# Mutational analysis of a nanobody against a MORN repeat protein

The target is a MORN repeat protein from Flavobacteriaceae: MNQSIIRPEKIRVDIENLEYWKTGTYTGVDYKYNGKPFTGFAVLGYYNNGQIEGEWEYHDGEKLGWEIDYYENGNIKEKTLTYGATSIVFYEYDEQGNIIDHGFVAPKTIYNECARLIGMQEIEEDD

The starting binder is a 113-residue nanobody: EVQLVESGGGVVQPGGSLRLSCVASRIIFQYVTMAWYRQTPGNQRDWLATIRPNGRASYADSVKGRFTVSRDNAKNTVYLQMNSLRPEDTALYYCRDRGYDYWGQGTLVTVSS

This is the structural model for those sequences.
């Protein structure tokens, strides 16, 4: 019986194991994995206890989705929704998981474009 | 290509101040999160500060209250104001473009008598 992972949004690959594809002026470095445009999380490093320090989400080879930084205890330190090179919204947390800051740093129209691409709920745009 | 050019490093006495600059080219700077790091020989780069497109900033505990990061989107520039410098602040200082994951070549800060 095939025991393959059926949760592709949770696939993680160390960034040094991704295959350079191209560098776009707008999107940054795009990657392939096993000869195909990468979809998943690129892991940027580990703490000494094996906890992931940070990871960046990719969709069809492009940096698109969440950048997530972790505390050594495994709790999220910061997550930032990105679309290519654009930072859209961030959430910053303390070590106990409480939000200490958050907000949009790009227009909500850019947020909704990203949401459509990765299947998140769109938000109402202001007048 | 995207380039990041740090400047403003130099030699300063303990307790002194320096202002570092990082000029970015060929990026959509107004929407890119930028960060400052430093590195001493034989060690990993240490994160110091992050500044988001809207000017909101985060700091490492080791520099909170002494360093201030700021940005000027019209000049594609991020700054690091460093006050109350200590000998342990001696390092090569880098800016980082989180959106493109590019690094500058660094600017040297030496804190000594």
């Amino acid at each position: 019986m095939n025991q393959s992972i059926i949760r592709p949004e949770k696939i993680r690959v160390d960034i040094e194991n991704l295959e350079y594809w191209k560098t776009g002026t707008y999107t940054g470095v795009d990657y392939k994995y096993n000869g195909k445009p990468f979809t998943g999380f690129a892991v940027l490093g580990y703490y000494n206890n094996g906890q992931i320090e940070g990871e960046w989400e990719y969709h069809d080879g492009e940096k698109l989705g969440w950048e997530i930084d972790y505390y050594e205890n495994g709790n999220i330190k910061e997550k930032t929704l990105t679309y290519g090179a654009t930072s859209i919204v961030f959430y910053e947390y303390d070590e106990q998981g409480n939000i200490i800051d958050h907000g949009f740093v790009a227009p909500k129209t850019i947020y909704n474009e990203c949401a459509r691409l990765i299947g998140m709920q769109e938000i109402e745009e202001d007048d | 290509e995207v380039q990041l050019v740090e400047s403003g490093g130099g030699v300063v006495q303990p307790g002194g101040s320096l202002r570092l600059s990082c000029v970015a080219s060929r990026i959509i700077f107004q929407y890119v999160t930028m960060a400052w790091y430093r590195q001493t020989p034989g060690n990993q780069r240490d994160w110091l500060a992050t500044i988001r497109p809207n000017g909101r900033a985060s700091y490492a505990d080791s520099v909170k209250g002494r360093f201030t990061v700021s940005r000027d989107n019209a000049k594609n520039t991020v700054y690091l104001q460093m006050n109350s410098l200590r000998p342990e602040d001696t390092a090569l200082y880098y800016c980082r473009d989180r959106g493109y994951d590019y690094w500058g070549q660094g600017t040297l800060v030496t804190v000594s008598s």

The site consists mostly of β-strands, where the target's acidic E67, D69, E78, E92 and D101 accompany its nonpolar W56, A85, F90 and V105. All three binder CDRs reach it. Numbering is sequential along each chain and follows no antibody scheme. All structures and outcomes are model predictions, and experiments might show otherwise.

## Trial 1: P53A

It would seem that P53A leaves predicted affinity lower than that of the starting binder, which remains the working design. In CDR2, P53 rests against target S87 and V105, whereas the alanine variant cannot be placed reliably. The proline ring may supply both packing and loop rigidity.

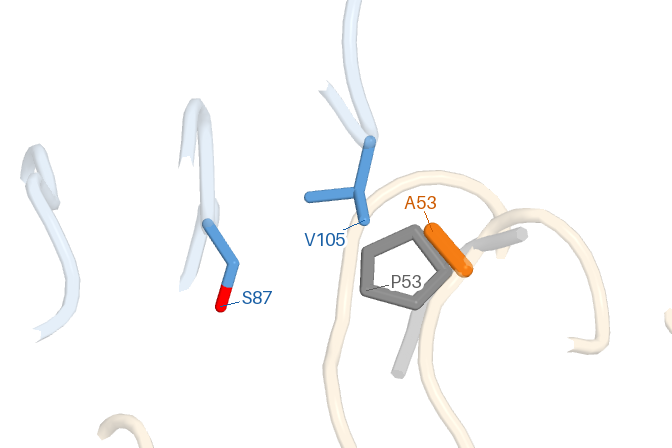
P53A beside target S87 and V105, with the old side chain gray, the new one orange and target residues blue. Here and below, any dashes link polar atoms that lie close in one sampled model; only those that persist from model to model count as bonds in the text.

## Trial 2: V32I+D101N

If V32I+D101N is applied, predicted binding goes up sharply, and both mutations enter the working design. In CDR1, V32 only grazes target A85, while the longer isoleucine packs against it. In CDR3, N101 lies on target W56 as the aspartate does, and binder R98 gains a hydrogen bond to target T80. Fuller packing and the removal of a charge beside an aromatic ring may both help, but the trial does not separate them.

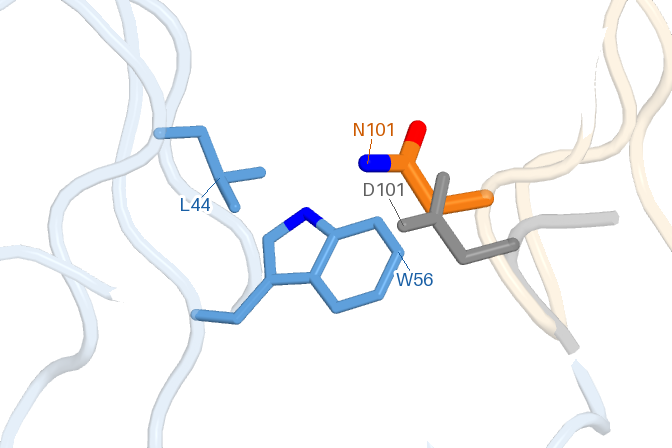
Binder D101N with target L44 and W56.

## Trial 3: T33I+R56I

If T33I+R56I is introduced, the computed verdict is severe impairment. Binder position 33, in CDR1, trades its hydrogen bond to target S87 for packing. In CDR2, I56 still touches target F90 but lacks arginine's salt bridge to target D101 and hydrogen bond to the H102 backbone. Binder P53 also loses target S87, and binder R98 loses target T80. Polar contacts seem to be surrendered for too little new packing.

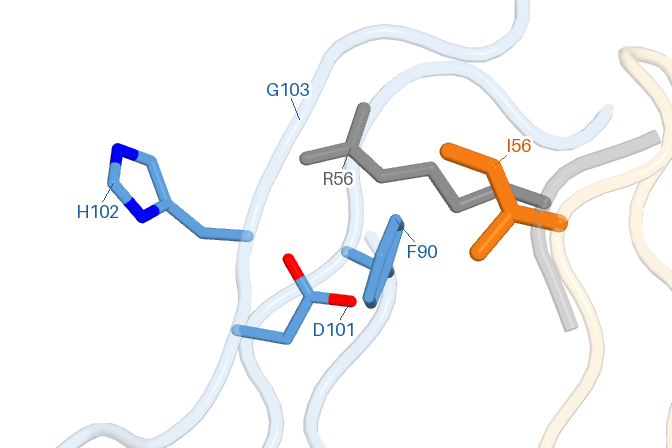
R56I with target F90, D101, H102 and G103.

## Trial 4: P53L+N54Y

Introduced into the binder, P53L+N54Y gives a badly compromised predicted affinity. Both original CDR2 residues lie against target V105, and N54 hydrogen-bonds to the backbone of target F104. The variant has no dependable pose, perhaps because this turn cannot accommodate two larger side chains.

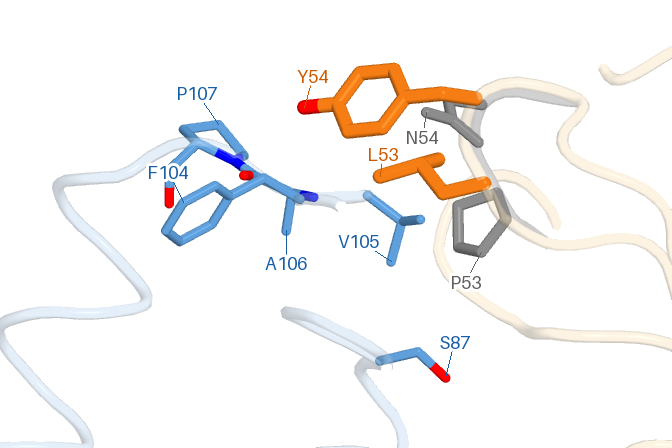
P53L+N54Y laid onto the earlier design's pose, with target S87 and F104 through P107.

## Trial 5: R98K

R98K likely favors complex formation, according to the model, and joins the working design. In CDR3, R98 forms salt bridges with target E67 and E78 and a hydrogen bond to T80. Lysine pairs with target E67 and D69 instead, keeping the backbone hydrogen bond to K63. Since charge is conserved, its compact ammonium group may simply fit this acidic cluster better.

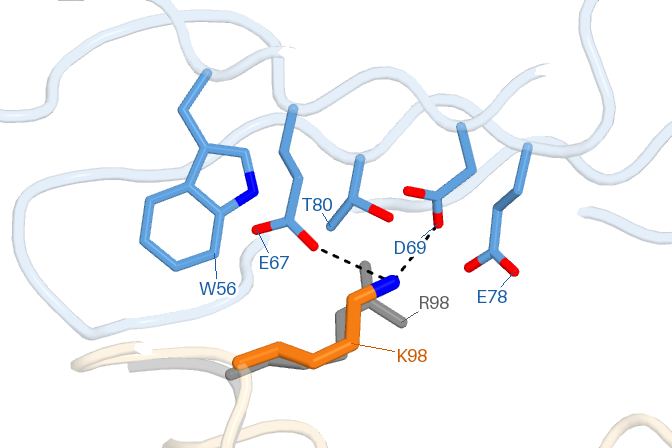
R98K with target W56, E67, D69, E78 and T80.

## Trial 6: R52G+K98Y

Following R52G+K98Y, the nanobody is expected to bind far less tightly. In CDR2, R52 pairs with target E78 and lies across F90 and V105, while binder K98 engages target E67 and D69. Removing both positive charges from an acidic site plausibly explains why no convincing complex emerges.

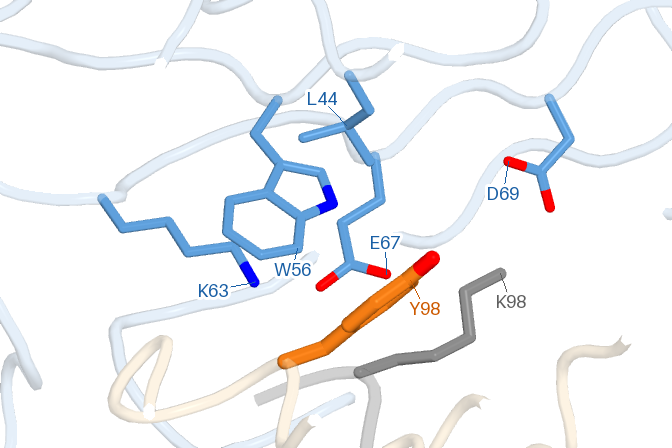
K98Y with target L44, W56, K63, E67 and D69.

## Trial 7: N54M+Y102L

It would seem that N54M+Y102L leaves predicted affinity much lower. Methionine lacks the amide of binder N54, which hydrogen-bonds to the target F104 backbone, while Y102 in CDR3 only brushes target V29. The variant's placement is uncertain, and these modest contacts do not readily explain so large a loss.

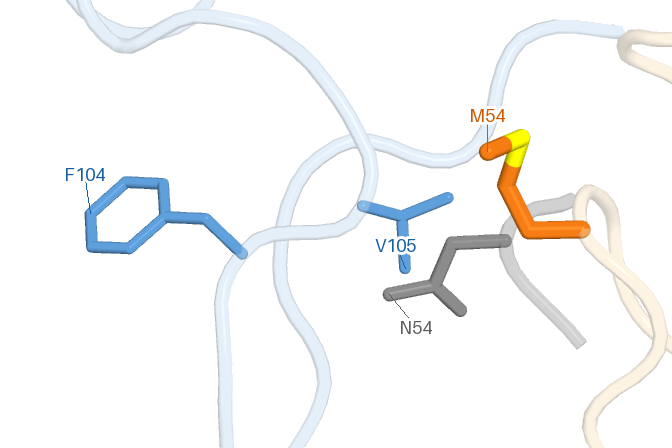
N54M with target F104 and V105.

## Trial 8: G99D+Y102S

If G99D+Y102S is applied, modelled binding falls steeply. In CDR3, G99 sits just within reach of target W56, K63 and A85, and Y102 skims target V29. No reliable pose results. Aspartate may crowd the loop or bring unwelcome charge near the acidic cluster, although the serine could also contribute.

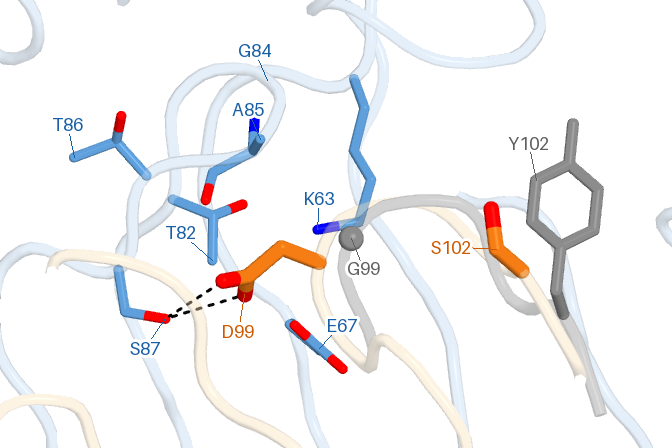
G99D+Y102S with target residues including K63, E67 and A85.

## Trial 9: R52I+N54Y

If R52I+N54Y is introduced, the predicted verdict is marked impairment. Isoleucine cannot reproduce the salt bridge from binder R52 to target E78, and tyrosine replaces the small amide beside target F104 and V105 with a bulky ring. Either could account for the absence of a well-defined complex.

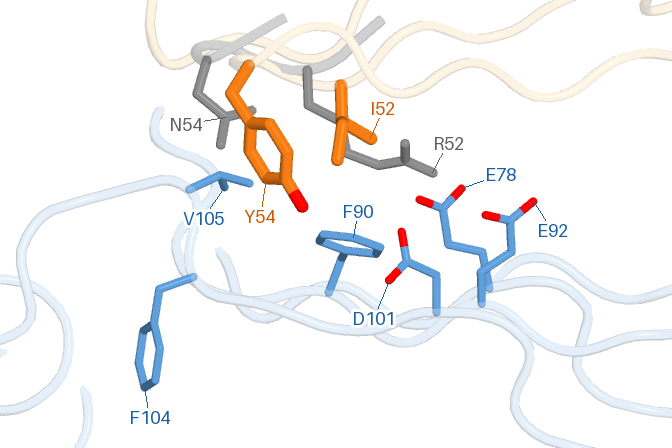
R52I+N54Y with target E78, F90, E92, D101, F104 and V105.

## Trial 10: R52V+R56H

Introduced together, R52V+R56H gives a severely compromised computed affinity. The two binder arginines pair with target E78 and D101, respectively, and both lean on F90. Their shorter, largely neutral replacements probably sacrifice both reach and charge complementarity, and the model cannot position the variant with confidence.

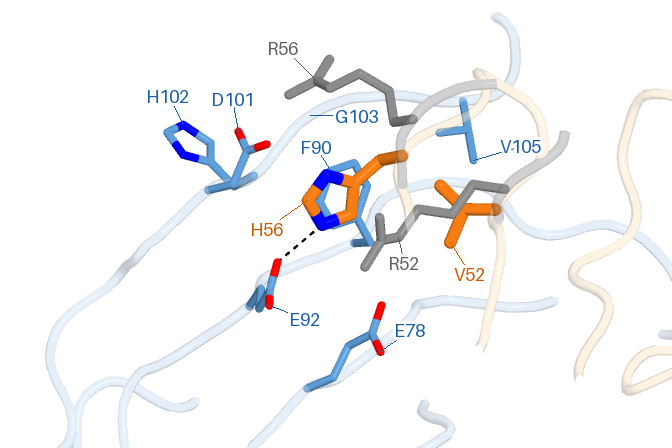
R52V+R56H with target residues including E78, F90, D101 and V105.

## Trial 11: I32V+S58P

I32V+S58P is predicted to disfavor complex formation strongly. The reversion shortens the binder side chain resting on target A85, while proline removes the CDR2 hydroxyl that hydrogen-bonds to target E92. Proline might also distort the backbone, but there is no trustworthy pose to confirm this.

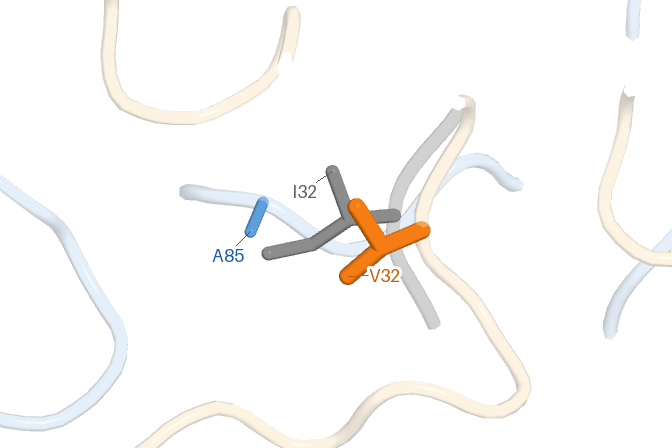
I32V with target A85.

## Trial 12: I28N+R56W

Following I28N+R56W, the nanobody is expected to bind more tightly, and both mutations are carried forward. Binder W56 keeps the contact with target F90 and spreads over D101, H102, G103 and V105. A hydrogen bond to target D101 replaces the salt bridge, and the bond to the H102 backbone disappears. In CDR1, N28 retains little of isoleucine's contact with target Y26. The broad indole ring is a plausible source of the gain, though neither mutation is tested alone.

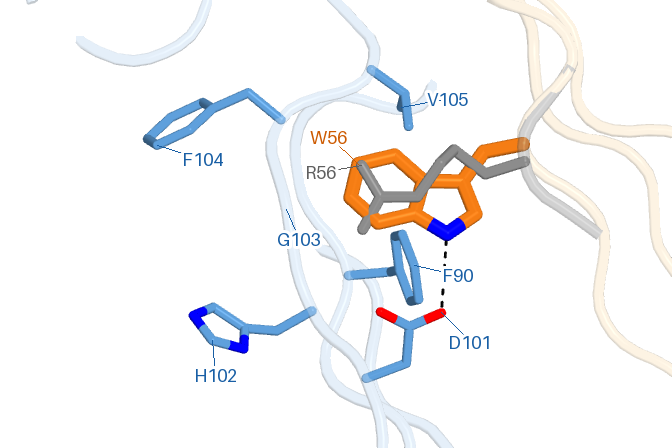
R56W with target F90 and D101 through V105.

## Trial 13: I32V+N54E

It would seem that I32V+N54E leaves modelled affinity far lower. Valine offers less surface to target A85, and glutamate puts a charge where binder N54 meets the nonpolar target V105. Both changes could be costly, but the variant's binding geometry is unresolved.

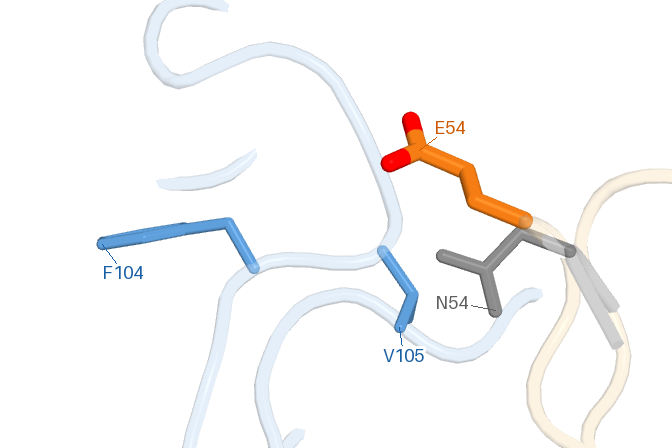
N54E with target F104 and V105.

## Trial 14: R52F+P53L

If R52F+P53L is applied, predicted binding drops greatly. Phenylalanine might in principle pack on target F90 and V105 as R52 does, but cannot pair with E78. Leucine removes the rigid ring beside target S87 and V105. No credible pose is found, suggesting that hydrophobic bulk is insufficient here.

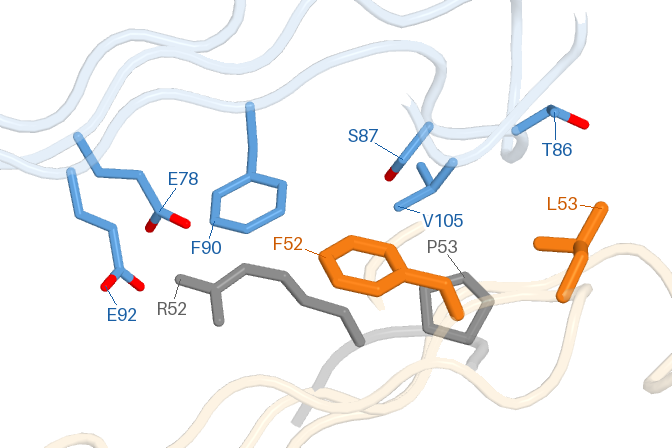
R52F+P53L with target E78, T86, S87, F90, E92 and V105.

## Trial 15: I32V+Y100L

If I32V+Y100L is introduced, the computed verdict is substantial impairment. Binder V32 scarcely reaches target A85. In CDR3, L100 keeps tyrosine's contacts with target G28 and A85 but loses T23. Binder K98 also loses its backbone hydrogen bond to target K63, and framework Q44 its packing on target Y47 and bond to the N48 backbone. The smaller side chains may therefore unsettle the wider interface.

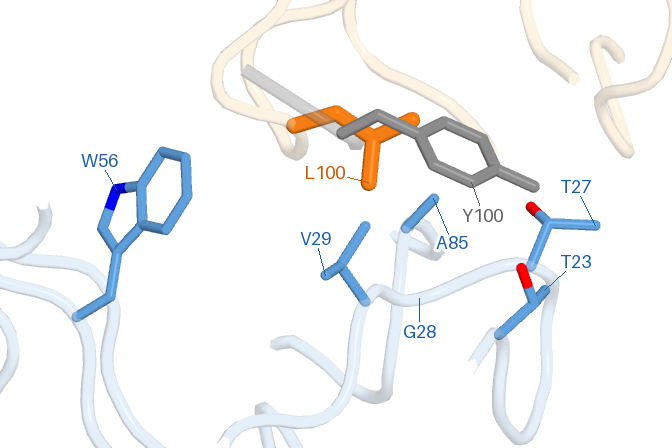
Y100L with target T23, T27, G28, V29, W56 and A85.

## Trial 16: S58D+Y100I

Introduced into the binder, S58D+Y100I gives a greatly reduced predicted affinity. Aspartate may be repelled by target E92, the hydrogen-bond partner of binder S58, while isoleucine lacks the flat ring that spans target T23, G28 and A85. The model settles on no clear arrangement.

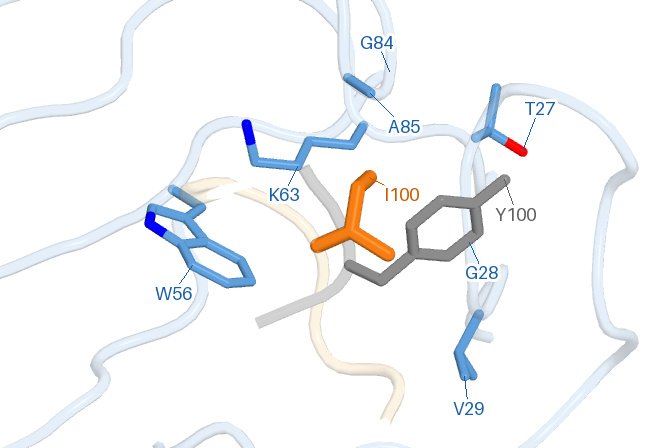
Y100I with target residues including G28, W56 and A85.

## Trial 17: P53D+G99N

P53D+G99N likely disfavors complex formation by a wide margin in the model. The nanobody adopts a different pose, in which D53 has no stable contact to replace proline's packing on target S87 and V105. Binder N99 instead hydrogen-bonds to those residues and rests on V105, away from glycine's light contacts with target G28, W56, K63 and A85. These new bonds apparently fail to compensate for the rearrangement.

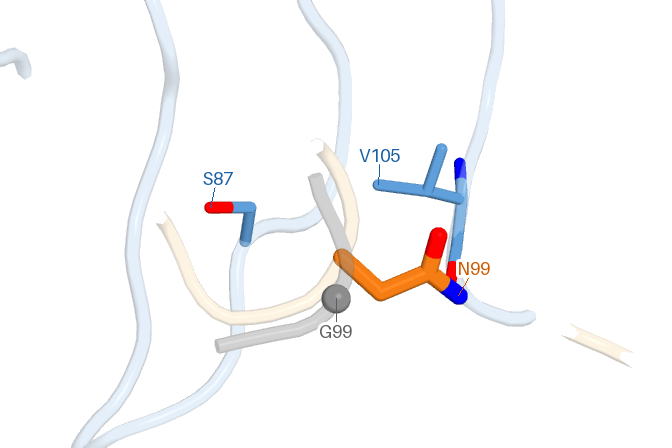
G99N with target S87 and V105, the earlier binder laid onto the variant's pose.

## The design carrying I28N+V32I+R56W+R98K+D101N

The best design comes from trial 12 and is predicted to bind far better than the starting nanobody, with a confidently modelled interface.

Its sequence is: EVQLVESGGGVVQPGGSLRLSCVASRINFQYITMAWYRQTPGNQRDWLATIRPNGWASYADSVKGRFTVSRDNAKNTVYLQMNSLRPEDTALYYCRDKGYNYWGQGTLVTVSS

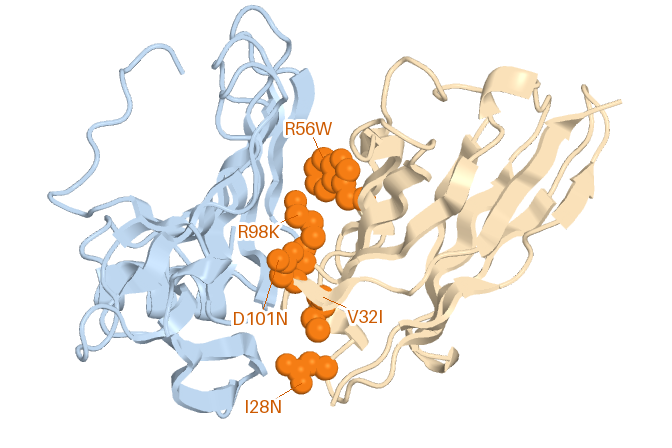
The final complex, with the target pale blue, the binder pale orange and side chains that differ from the start as orange spheres.

## What the target asks of a binder

The predictions favor positive charges facing the acidic strands: binder R52 against target E78, and lysine in preference to arginine at binder position 98, against target E67 and D69. They also favor designs with broad packing, placing binder I32 on target A85, binder W56 across target F90 and the neighboring D101 to V105 segment, and binder Y100 over target T23, G28 and A85. Neutral binder N101 lies on target W56.

Hydrogen bonds link the binder's Y31 backbone and T33 to target S87, and binder S58 to target E92. The compact binder residues P53 and N54 cover target V105. From the framework, Q44 reaches the target's Y46 to N48 loop and W47 meets target K77.

The predictions argue against replacing binder P53. Less decisively, because the evidence comes from paired mutations, they discourage removing binder R52 or the hydroxyls at 33 and 58, enlarging 54 or 99, shrinking 32, 100 or 102, and putting isoleucine or histidine at 56.